# A helical minibinder against a Lactobacillus phage integrase

The target is a putative phage integrase from Lactobacillus, possibly just one domain of the protein.

Target sequence: MQGNTMTQQIKRYTTPGGKVRYKFSFSAGQDTTGKSIMVRRQGFKTKREAQAACAKVLDDIAKGKYKPLSEKRWRYGDFYEQFFLPQYKRAVRGSTYSLLRIHIEKHILPLIGNVYLDKLTPYRCQQVANQLADEMKSYKEVIVHASMVVDEAVKLEMLTKNPFKKISLPRPKKQEDKPENFYTKEELAKFLATAEKEESLEYFAMVQLLADSGMRKGEALALTWADVDLAKGSVSISKTVSHDAKGKLTVNDTKTAAGRRVVYLLPKTVQVLIDYHEQQVKYFAKGDQDRLFNVAAPTVNRVVNRVAKKAGLHNITPHGLRHTNASMLADARLTPAQIQKRLGHKDYQITLETYTHVSDDSNKESTNQFGDWLGKSK

The starting binder has 68 residues and three helices.

Starting sequence: DDDDDDLRRILNLWVDLFAFLDDDDDDDDGGRPRIAREMAEEVISEAIRTGVDEEAYQYAKAAYEAYS

Computed backbone of the complex, before any changes:
Amino acid sequence: MQGNTMTQQIKRYTTPGGKVRYKFSFSAGQDTTGKSIMVRRQGFKTKREAQAACAKVLDDIAKGKYKPLSEKRWRYGDFYEQFFLPQYKRAVRGSTYSLLRIHIEKHILPLIGNVYLDKLTPYRCQQVANQLADEMKSYKEVIVHASMVVDEAVKLEMLTKNPFKKISLPRPKKQEDKPENFYTKEELAKFLATAEKEESLEYFAMVQLLADSGMRKGEALALTWADVDLAKGSVSISKTVSHDAKGKLTVNDTKTAAGRRVVYLLPKTVQVLIDYHEQQVKYFAKGDQDRLFNVAAPTVNRVVNRVAKKAGLHNITPHGLRHTNASMLADARLTPAQIQKRLGHKDYQITLETYTHVSDDSNKESTNQFGDWLGKSK
Amino acid sequence: DDDDDDLRRILNLWVDLFAFLDDDDDDDDGGRPRIAREMAEEVISEAIRTGVDEEAYQYAKAAYEAYS
């Protein structure tokens, strides 16, 4: 079967001014989208000139050197959005796609989105990296993603080199280190031993309960003896306290169903509460409807601060005991769902989808798992 | 075991995010949305890199969206 080779034909035409001119047009193939690449030239004074120009274009095409008379220059943002992103979406999981979009659209496009790819220099890329290092701790992956976009342009021969490959990644500029608002396992053990030795039984029981349960200060202050099951070793959390502008104590239900929970306590905490309950019954005639702790909210902070000082530890807030508990539960390999169920979360919108399926048996096992972890020397 | 190290690292990042979002006693309310988004991005980034801990990933994604 003979090949169908189209010979380029030079066409003669007459201008409005009556001059004879020559033109040609032909398809040079298709671009990556399947659209025809058309070559059109006109205005030649002689047929011979038109033929020579046509032959040159055909020769340039055959050698891979043809450049269209009009050439789109791509801005980083336009190339990212119109070319890179559709291909990337097909190549990776949805979560990976979403992360790259966050990195590029939030952190990169504001800085270089309007910069033409052929004008993007190593100097400009270095300034981007320096700026991000000043603003965020985990900036290096953002730079990796920004570089990937340029790598695609290099693959398509729109650039010869990727300027992001030429930079030095600075160390992130840290915020001045504040002491962490939580303790290690060893620090917490020292804190609680100090509280046991140096504080009243009421104050010791209070910090012991906060440390074991991870409950909020206001939740602990809202507890009555009716909320505590010493036989099961559990506490029911459904209330919190706050102070109005005059310092008056108010008791409110927790904001969400996720705040209502039963927490199983470690054996040591149960024993401390037994001893404390016996004291409260014997010396103060306390019953089921009486508060566990007759303590003002600011006093909780003062007790924690005082115990930390006596122990030779850095200061933390009562929230720091809750943070310590969450950290130690994670070290004991409880899952985020298990930790969130035990601690309760104040913001319903950030509730794990599987969170409500954590059973009571799982909660007891989580406490046993935590207790086993605590018993290890490390 | 590299998977156990990755799990520990991600859970610690998640704990820091969880504790930050939960803190009612923070007097500094300038920049909290930015800090929350940055912490969430770190959890998201590690979870995607390692393929470890779908729960931490979903929590961090929800937090990022809530503070966008």

The site has two parts. Binder helix 1 lies along the target's stretch from H319 to K346, where nonpolar side chains mingle with basic ones. Helix 2 faces the target helix running through S95, L99 and H107, while helix 3 reaches both parts. All structures and binding outcomes here come from computer prediction, not measurement.

Each candidate alters the running best, initially the starting design. Changes always refer to binder residues.

## 1. V15I/D25S

V15, in helix 1, rests against the target's A326 and S327; loop residue D25 has no lasting contact. Compared with the running best, V15I/D25S produces far looser predicted binding and is dropped. The model cannot place this binder reliably. Isoleucine may crowd a close fit against small target residues, though D25S could also contribute.

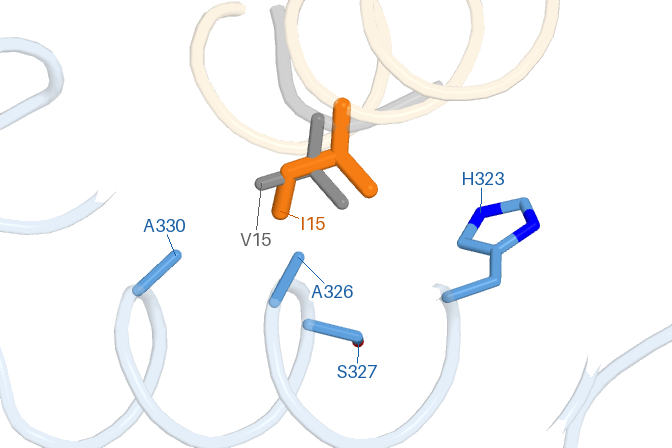
V15I near the target's A326 and S327, with the old side chain gray, the new one orange and target residues blue. Dashes in these pictures mark polar contacts in a single prediction; the discussion ignores those that don't recur across predictions.

## 2. D22A/E55H

D22, in helix 1, forms salt bridges with the target's R216 and R322 and a hydrogen bond with H319. E55, in helix 3, touches target P336 and hydrogen-bonds to the A337 backbone. The variant looks like a much worse binder in the model and is discarded. Its position is uncertain, but removing a carboxylate from between arginines is a plausible cost.

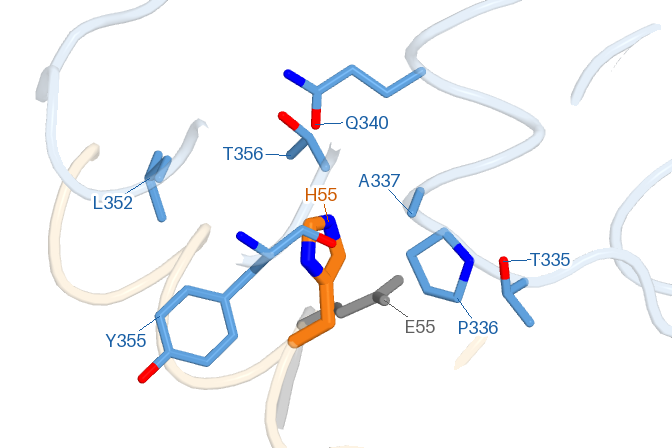
E55H beside the target's P336 and A337.

## 3. L11F/E55L

L11, in helix 1, contacts the target's A330 and P336, with E55 also against that proline. The predicted outcome for target engagement is a large loss, so neither change stays. No dependable arrangement emerges. Leucine cannot reproduce E55's hydrogen bond, and phenylalanine may be too bulky at position 11.

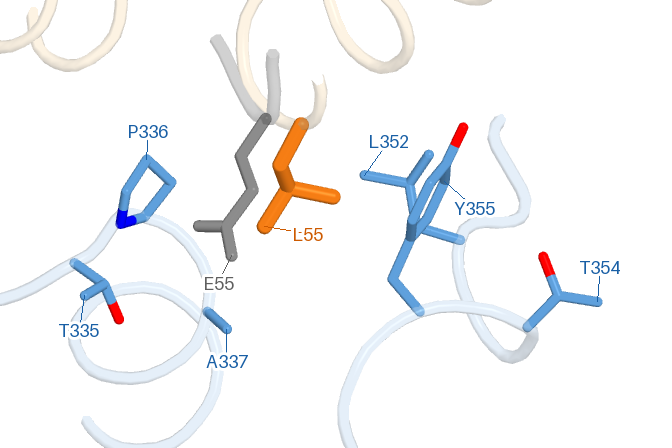
E55L near the target's P336, A337 and L352.

## 4. F18L/D23F

F18, in helix 1, sits against the target's Q340, L343 and H345, and loop residue D23 touches target H319. F18L/D23F gives far weaker computed binding than the running best and is set aside. With the placement unresolved, one can only suggest that leucine covers less surface than the ring, or that phenylalanine suits the acidic loop poorly.

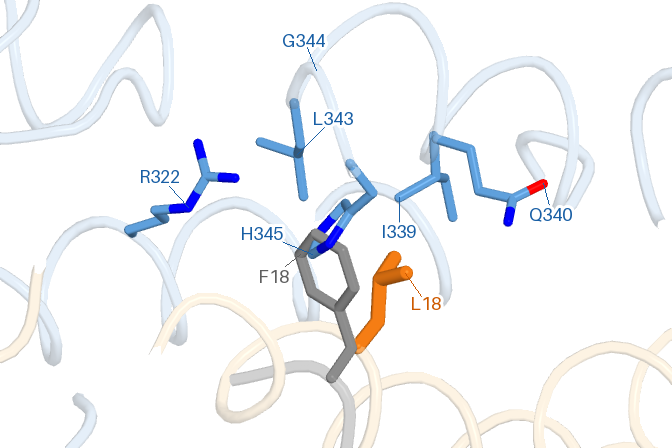
F18L among the target's Q340, L343 and H345.

## 5. E41D/Y59G

E41, in helix 2, touches the target's I102 and hydrogen-bonds to H107. Y59, in helix 3, contacts target Q340, H345, I350 and L352, hydrogen-bonding to the histidine. This variant is predicted to be a much poorer binder and is dropped. The model settles on no clear complex. Aspartate shortens the reach, while glycine removes a broad contact surface and may destabilize the helix.

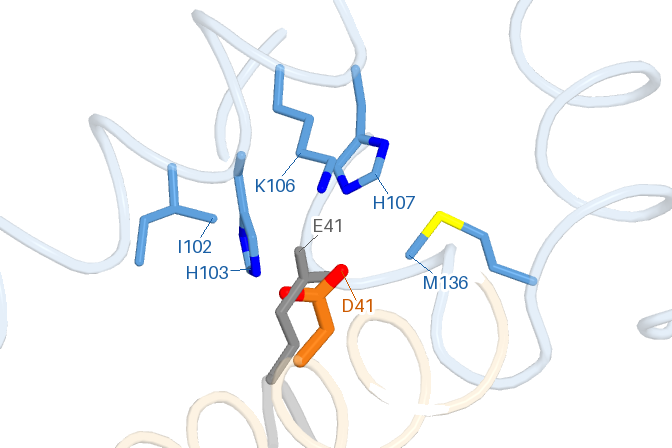
E41D, laid onto the earlier design's pose, near the target's I102 and H107.

## 6. N12H/W14F

In helix 1, N12 only grazes the target's D331, while W14 lies against target P336 and I339. The predicted result is improved engagement, and this candidate becomes the running best.

H12 hydrogen-bonds to the target's S327 and D331 and touches A330, while F14 retains tryptophan's partners. Binder R8 also gains a salt bridge with target D331, and binder L11 reaches target R333. Histidine's polar ring plausibly suits this polar patch, although the smaller ring at position 14 may help too.

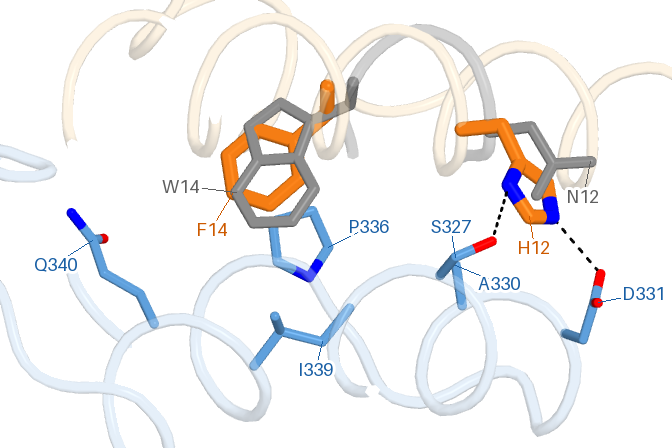
W14F and N12H with the target's S327, D331, P336 and I339.

## 7. E55Y/A66P

In helix 3, E55 now touches target L352 as well as P336 and the A337 backbone; A66 brushes target I350. Against the running best, E55Y/A66P produces much looser modelled binding and is discarded. No trustworthy placement results. Proline probably disturbs the helix. Histidine, leucine and tyrosine at position 55 have each accompanied a large loss, suggesting that glutamate matters, though none was tested alone.

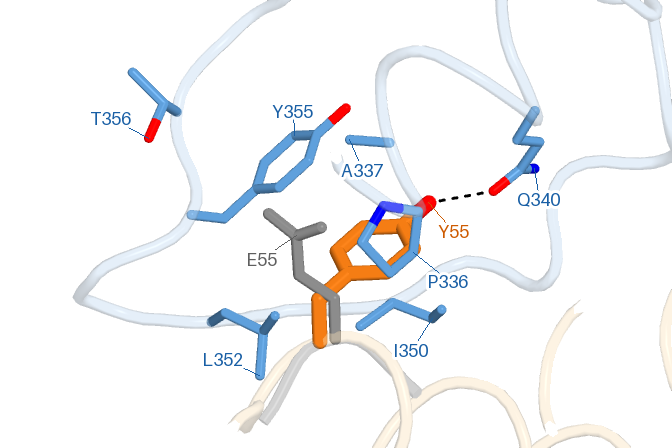
E55Y near the target's P336, A337 and L352.

## 8. L11F/Y67F

L11 contacts the target's A330, R333 and P336, while Y67, in helix 3, scarcely meets target I350. The variant looks like a far worse binder in the prediction and is not kept.

F67 finds target Y348, but F11 retains only P336. Binder L7 and R8 lose their packing against target R333, and binder H12 leaves target A330. The larger ring may push this end of helix 1 away, consistent with candidate 3, which also carries L11F.

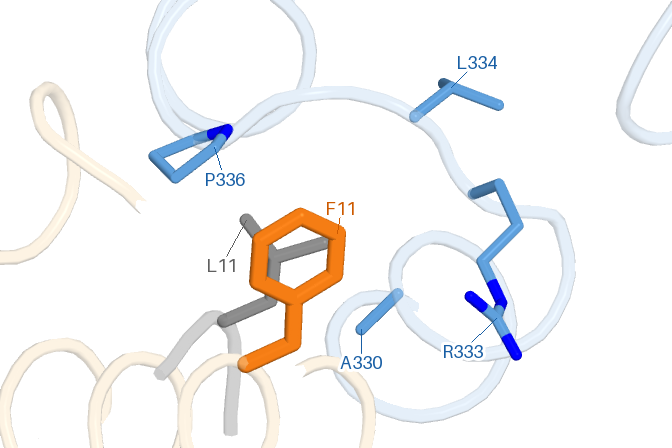
L11F beside the target's A330, R333 and P336.

## 9. F14T/D16G

In helix 1, F14 covers the target's P336 and I339, and D16 hydrogen-bonds to target H323. The computed outcome is a large loss of engagement, leaving the running best unchanged.

T14 only skims target Y355, and G16 hardly reaches H323. The binder shifts: its V15 and F18 move onto the patch F14 occupied, while its D4, L7 and L11 lose target R333. The ring and the hydrogen bond probably help hold the helix in register.

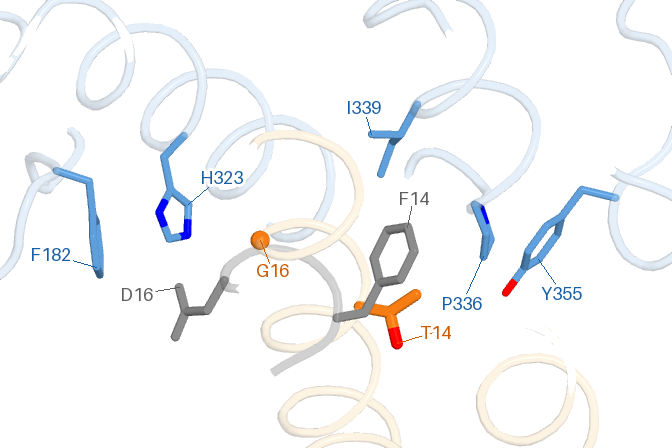
F14T and D16G with the target's H323, P336, I339 and Y355.

## 10. S45T/A66L

S45, in helix 2, hydrogen-bonds to the target's E141 in the running best, and A66 makes only glancing contact with target I350. S45T/A66L produces tighter predicted binding, and both changes are carried forward.

T45 hydrogen-bonds to target H103 and rests against H103 and E141, while L66 reaches I350. Binder H12 loses target A330, and binder R37 sits near the like-charged target K106. Added nonpolar surface at both changed positions, with a hydroxyl preserved at 45, may outweigh those costs.

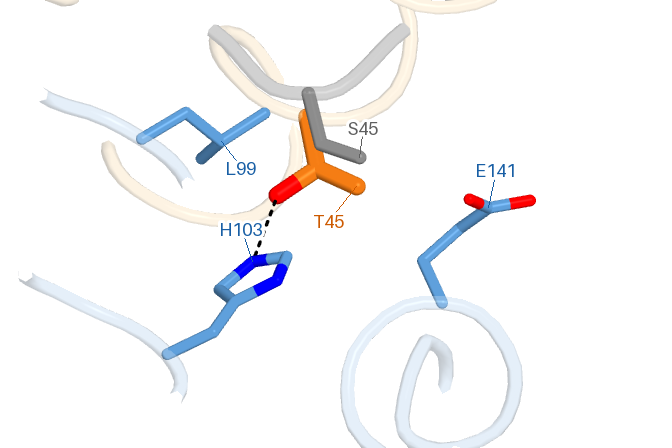
S45T among the target's L99, H103 and E141.

## 11. D4Q/Y57S

D4, early in helix 1, forms a salt bridge with the target's R333; Y57, in helix 3, leans on target S95. The modelled variant appears to be a much worse binder and is dropped. Its location on the target is unclear. Losing either the charge pair or the aromatic surface could be responsible.

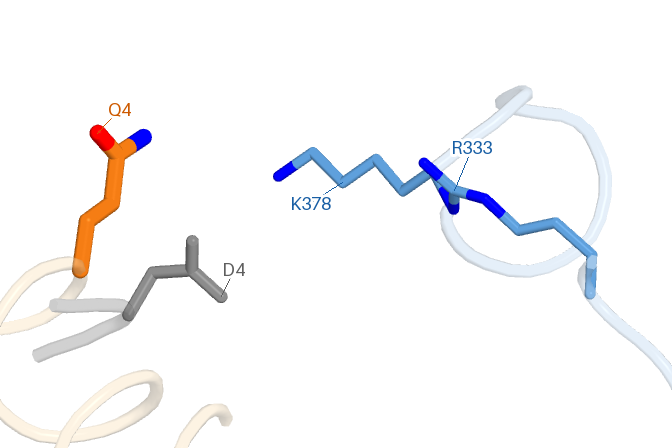
D4Q near the target's R333.

## 12. A19S/E38P

A19, in helix 1, touches the target's H323 and makes a backbone hydrogen bond to H319. E38, in helix 2, just brushes target K174. Predicted engagement suffers a large loss, and neither change survives. The model offers no reliable complex. Proline may break helix 2, so little can be concluded about serine at 19.

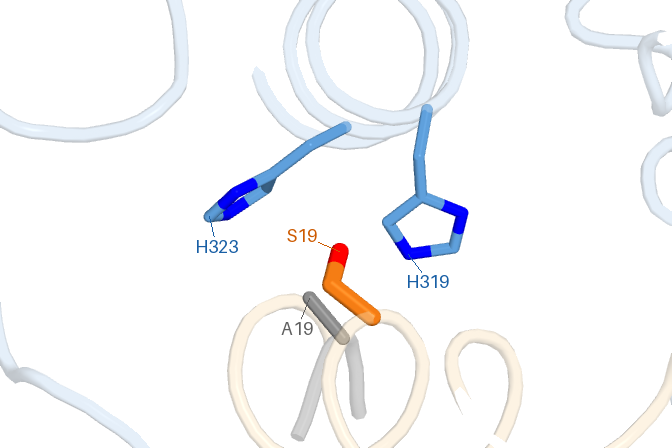
A19S beside the target's H319 and H323.

## 13. I48H/A62L

I48, in helix 2, contacts the target's S95 and L99, and A62, in helix 3, touches target I350. I48H/A62L gives roughly equivalent predicted binding, so the running best stands. H48 keeps L99 and trades S95 for a hydrogen bond to target T96; L62 still meets I350. These positions appear to tolerate some variation, unless opposing effects cancel.

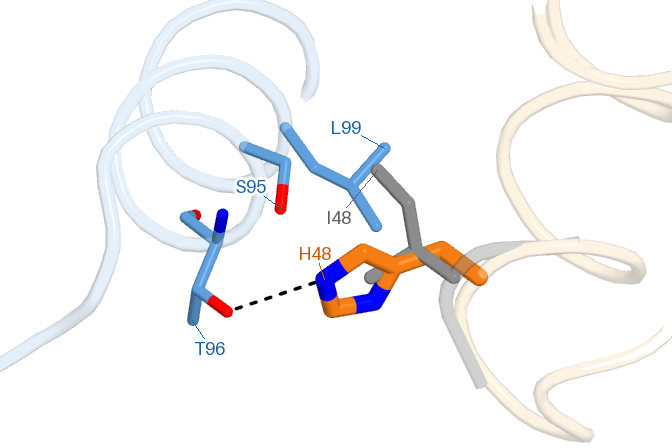
I48H with the target's S95, T96 and L99.

## 14. A19M/I48V

A19 still sits by the target's H319 and H323, and I48 by target S95 and L99. The variant looks like a better binder in the model and becomes the running best.

M19 keeps the backbone hydrogen bond and spreads across target R322, H323 and A326, while V48 preserves isoleucine's contacts. Binder H12 regains target A330, although binder V15 and A62 lose target S327 and I350, respectively. Methionine's flexible chain filling spare room is the likelier explanation, but its effect is not isolated.

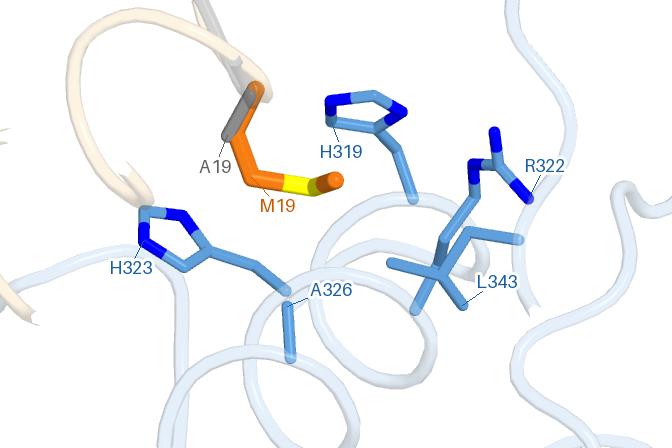
A19M among the target's H319, R322, H323 and A326.

## 15. F18Y/D23S

F18 lies against the target's Q340, L343 and H345, and D23 against target H319. The predicted outcome is essentially no change in engagement, and the pair is not adopted. Y18 keeps the ring's contacts and adds a hydrogen bond to the target's G344 backbone; S23 makes a backbone hydrogen bond with target K346. These bonds may merely replace bonds to water.

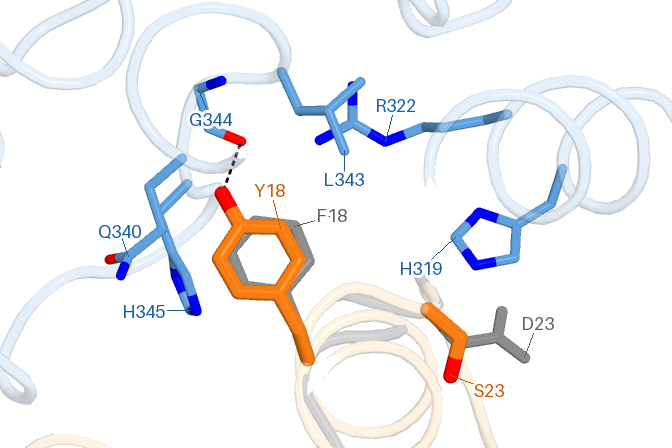
F18Y and D23S with the target's H319, Q340, G344 and H345.

## 16. E42K/E46R

E42 and E46, a turn apart in helix 2, both hydrogen-bond to the target's S138. E42K/E46R produces far looser computed binding than the running best and is discarded. No convincing placement remains. The double charge reversal removes hydrogen-bond acceptors and may introduce repulsion from the neighboring target K137.

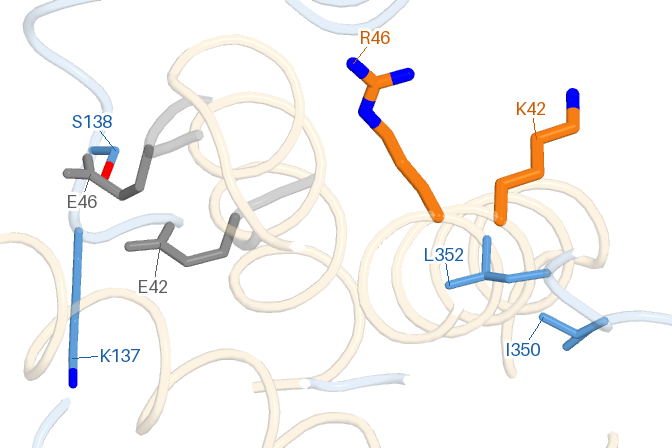
E42K and E46R, laid onto the earlier design's pose, near the target's K137 and S138.

## The resulting design

Candidate 14 is the best overall, carrying N12H/W14F/A19M/S45T/I48V/A66L. It is predicted to bind far better than the starting design, with a confidently modelled interface.

Final sequence: DDDDDDLRRILHLFVDLFMFLDDDDDDDDGGRPRIAREMAEEVITEAVRTGVDEEAYQYAKAAYELYS

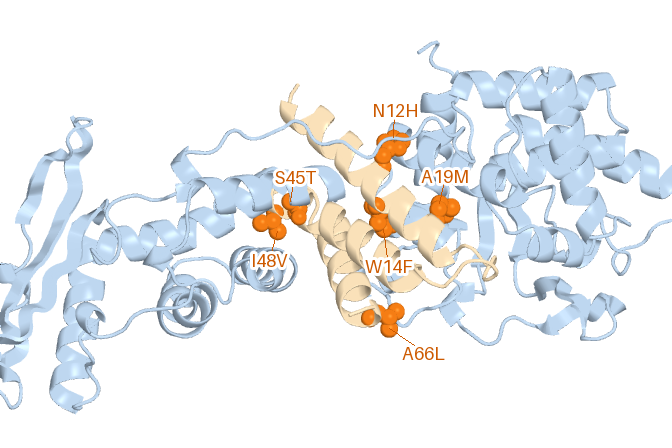
The final complex, with the target pale blue, the binder pale orange and side chains that differ from the start as orange spheres.

## What the target asks of a binder

Because the changes come in pairs, preferences at single positions remain inferences. In binder helix 1, the predictions favor a fitted nonpolar face: leucine at 11, an aromatic ring at 14 over target P336 and I339, valine at 15, phenylalanine or tyrosine at 18, and methionine at 19 against target R322, H323 and A326. Histidine at 12 suits the target's polar S327 and D331.

Around that face, the predictions favor acidic binder residues: D4 for target R333, D16 for H323, D22 for R216 and R322, E41 for H107, E42 and E46 for S138, and E55 for the A337 backbone. They also favor threonine at binder position 45, tyrosines at 57 and 59, and leucine at 66 against target I350. Positions 48 and 62 seem more forgiving.

The predictions argue against extra bulk at 11 or 15, stripping the interface's aromatic rings, removing or reversing those acidic charges, and placing proline or glycine within the helices.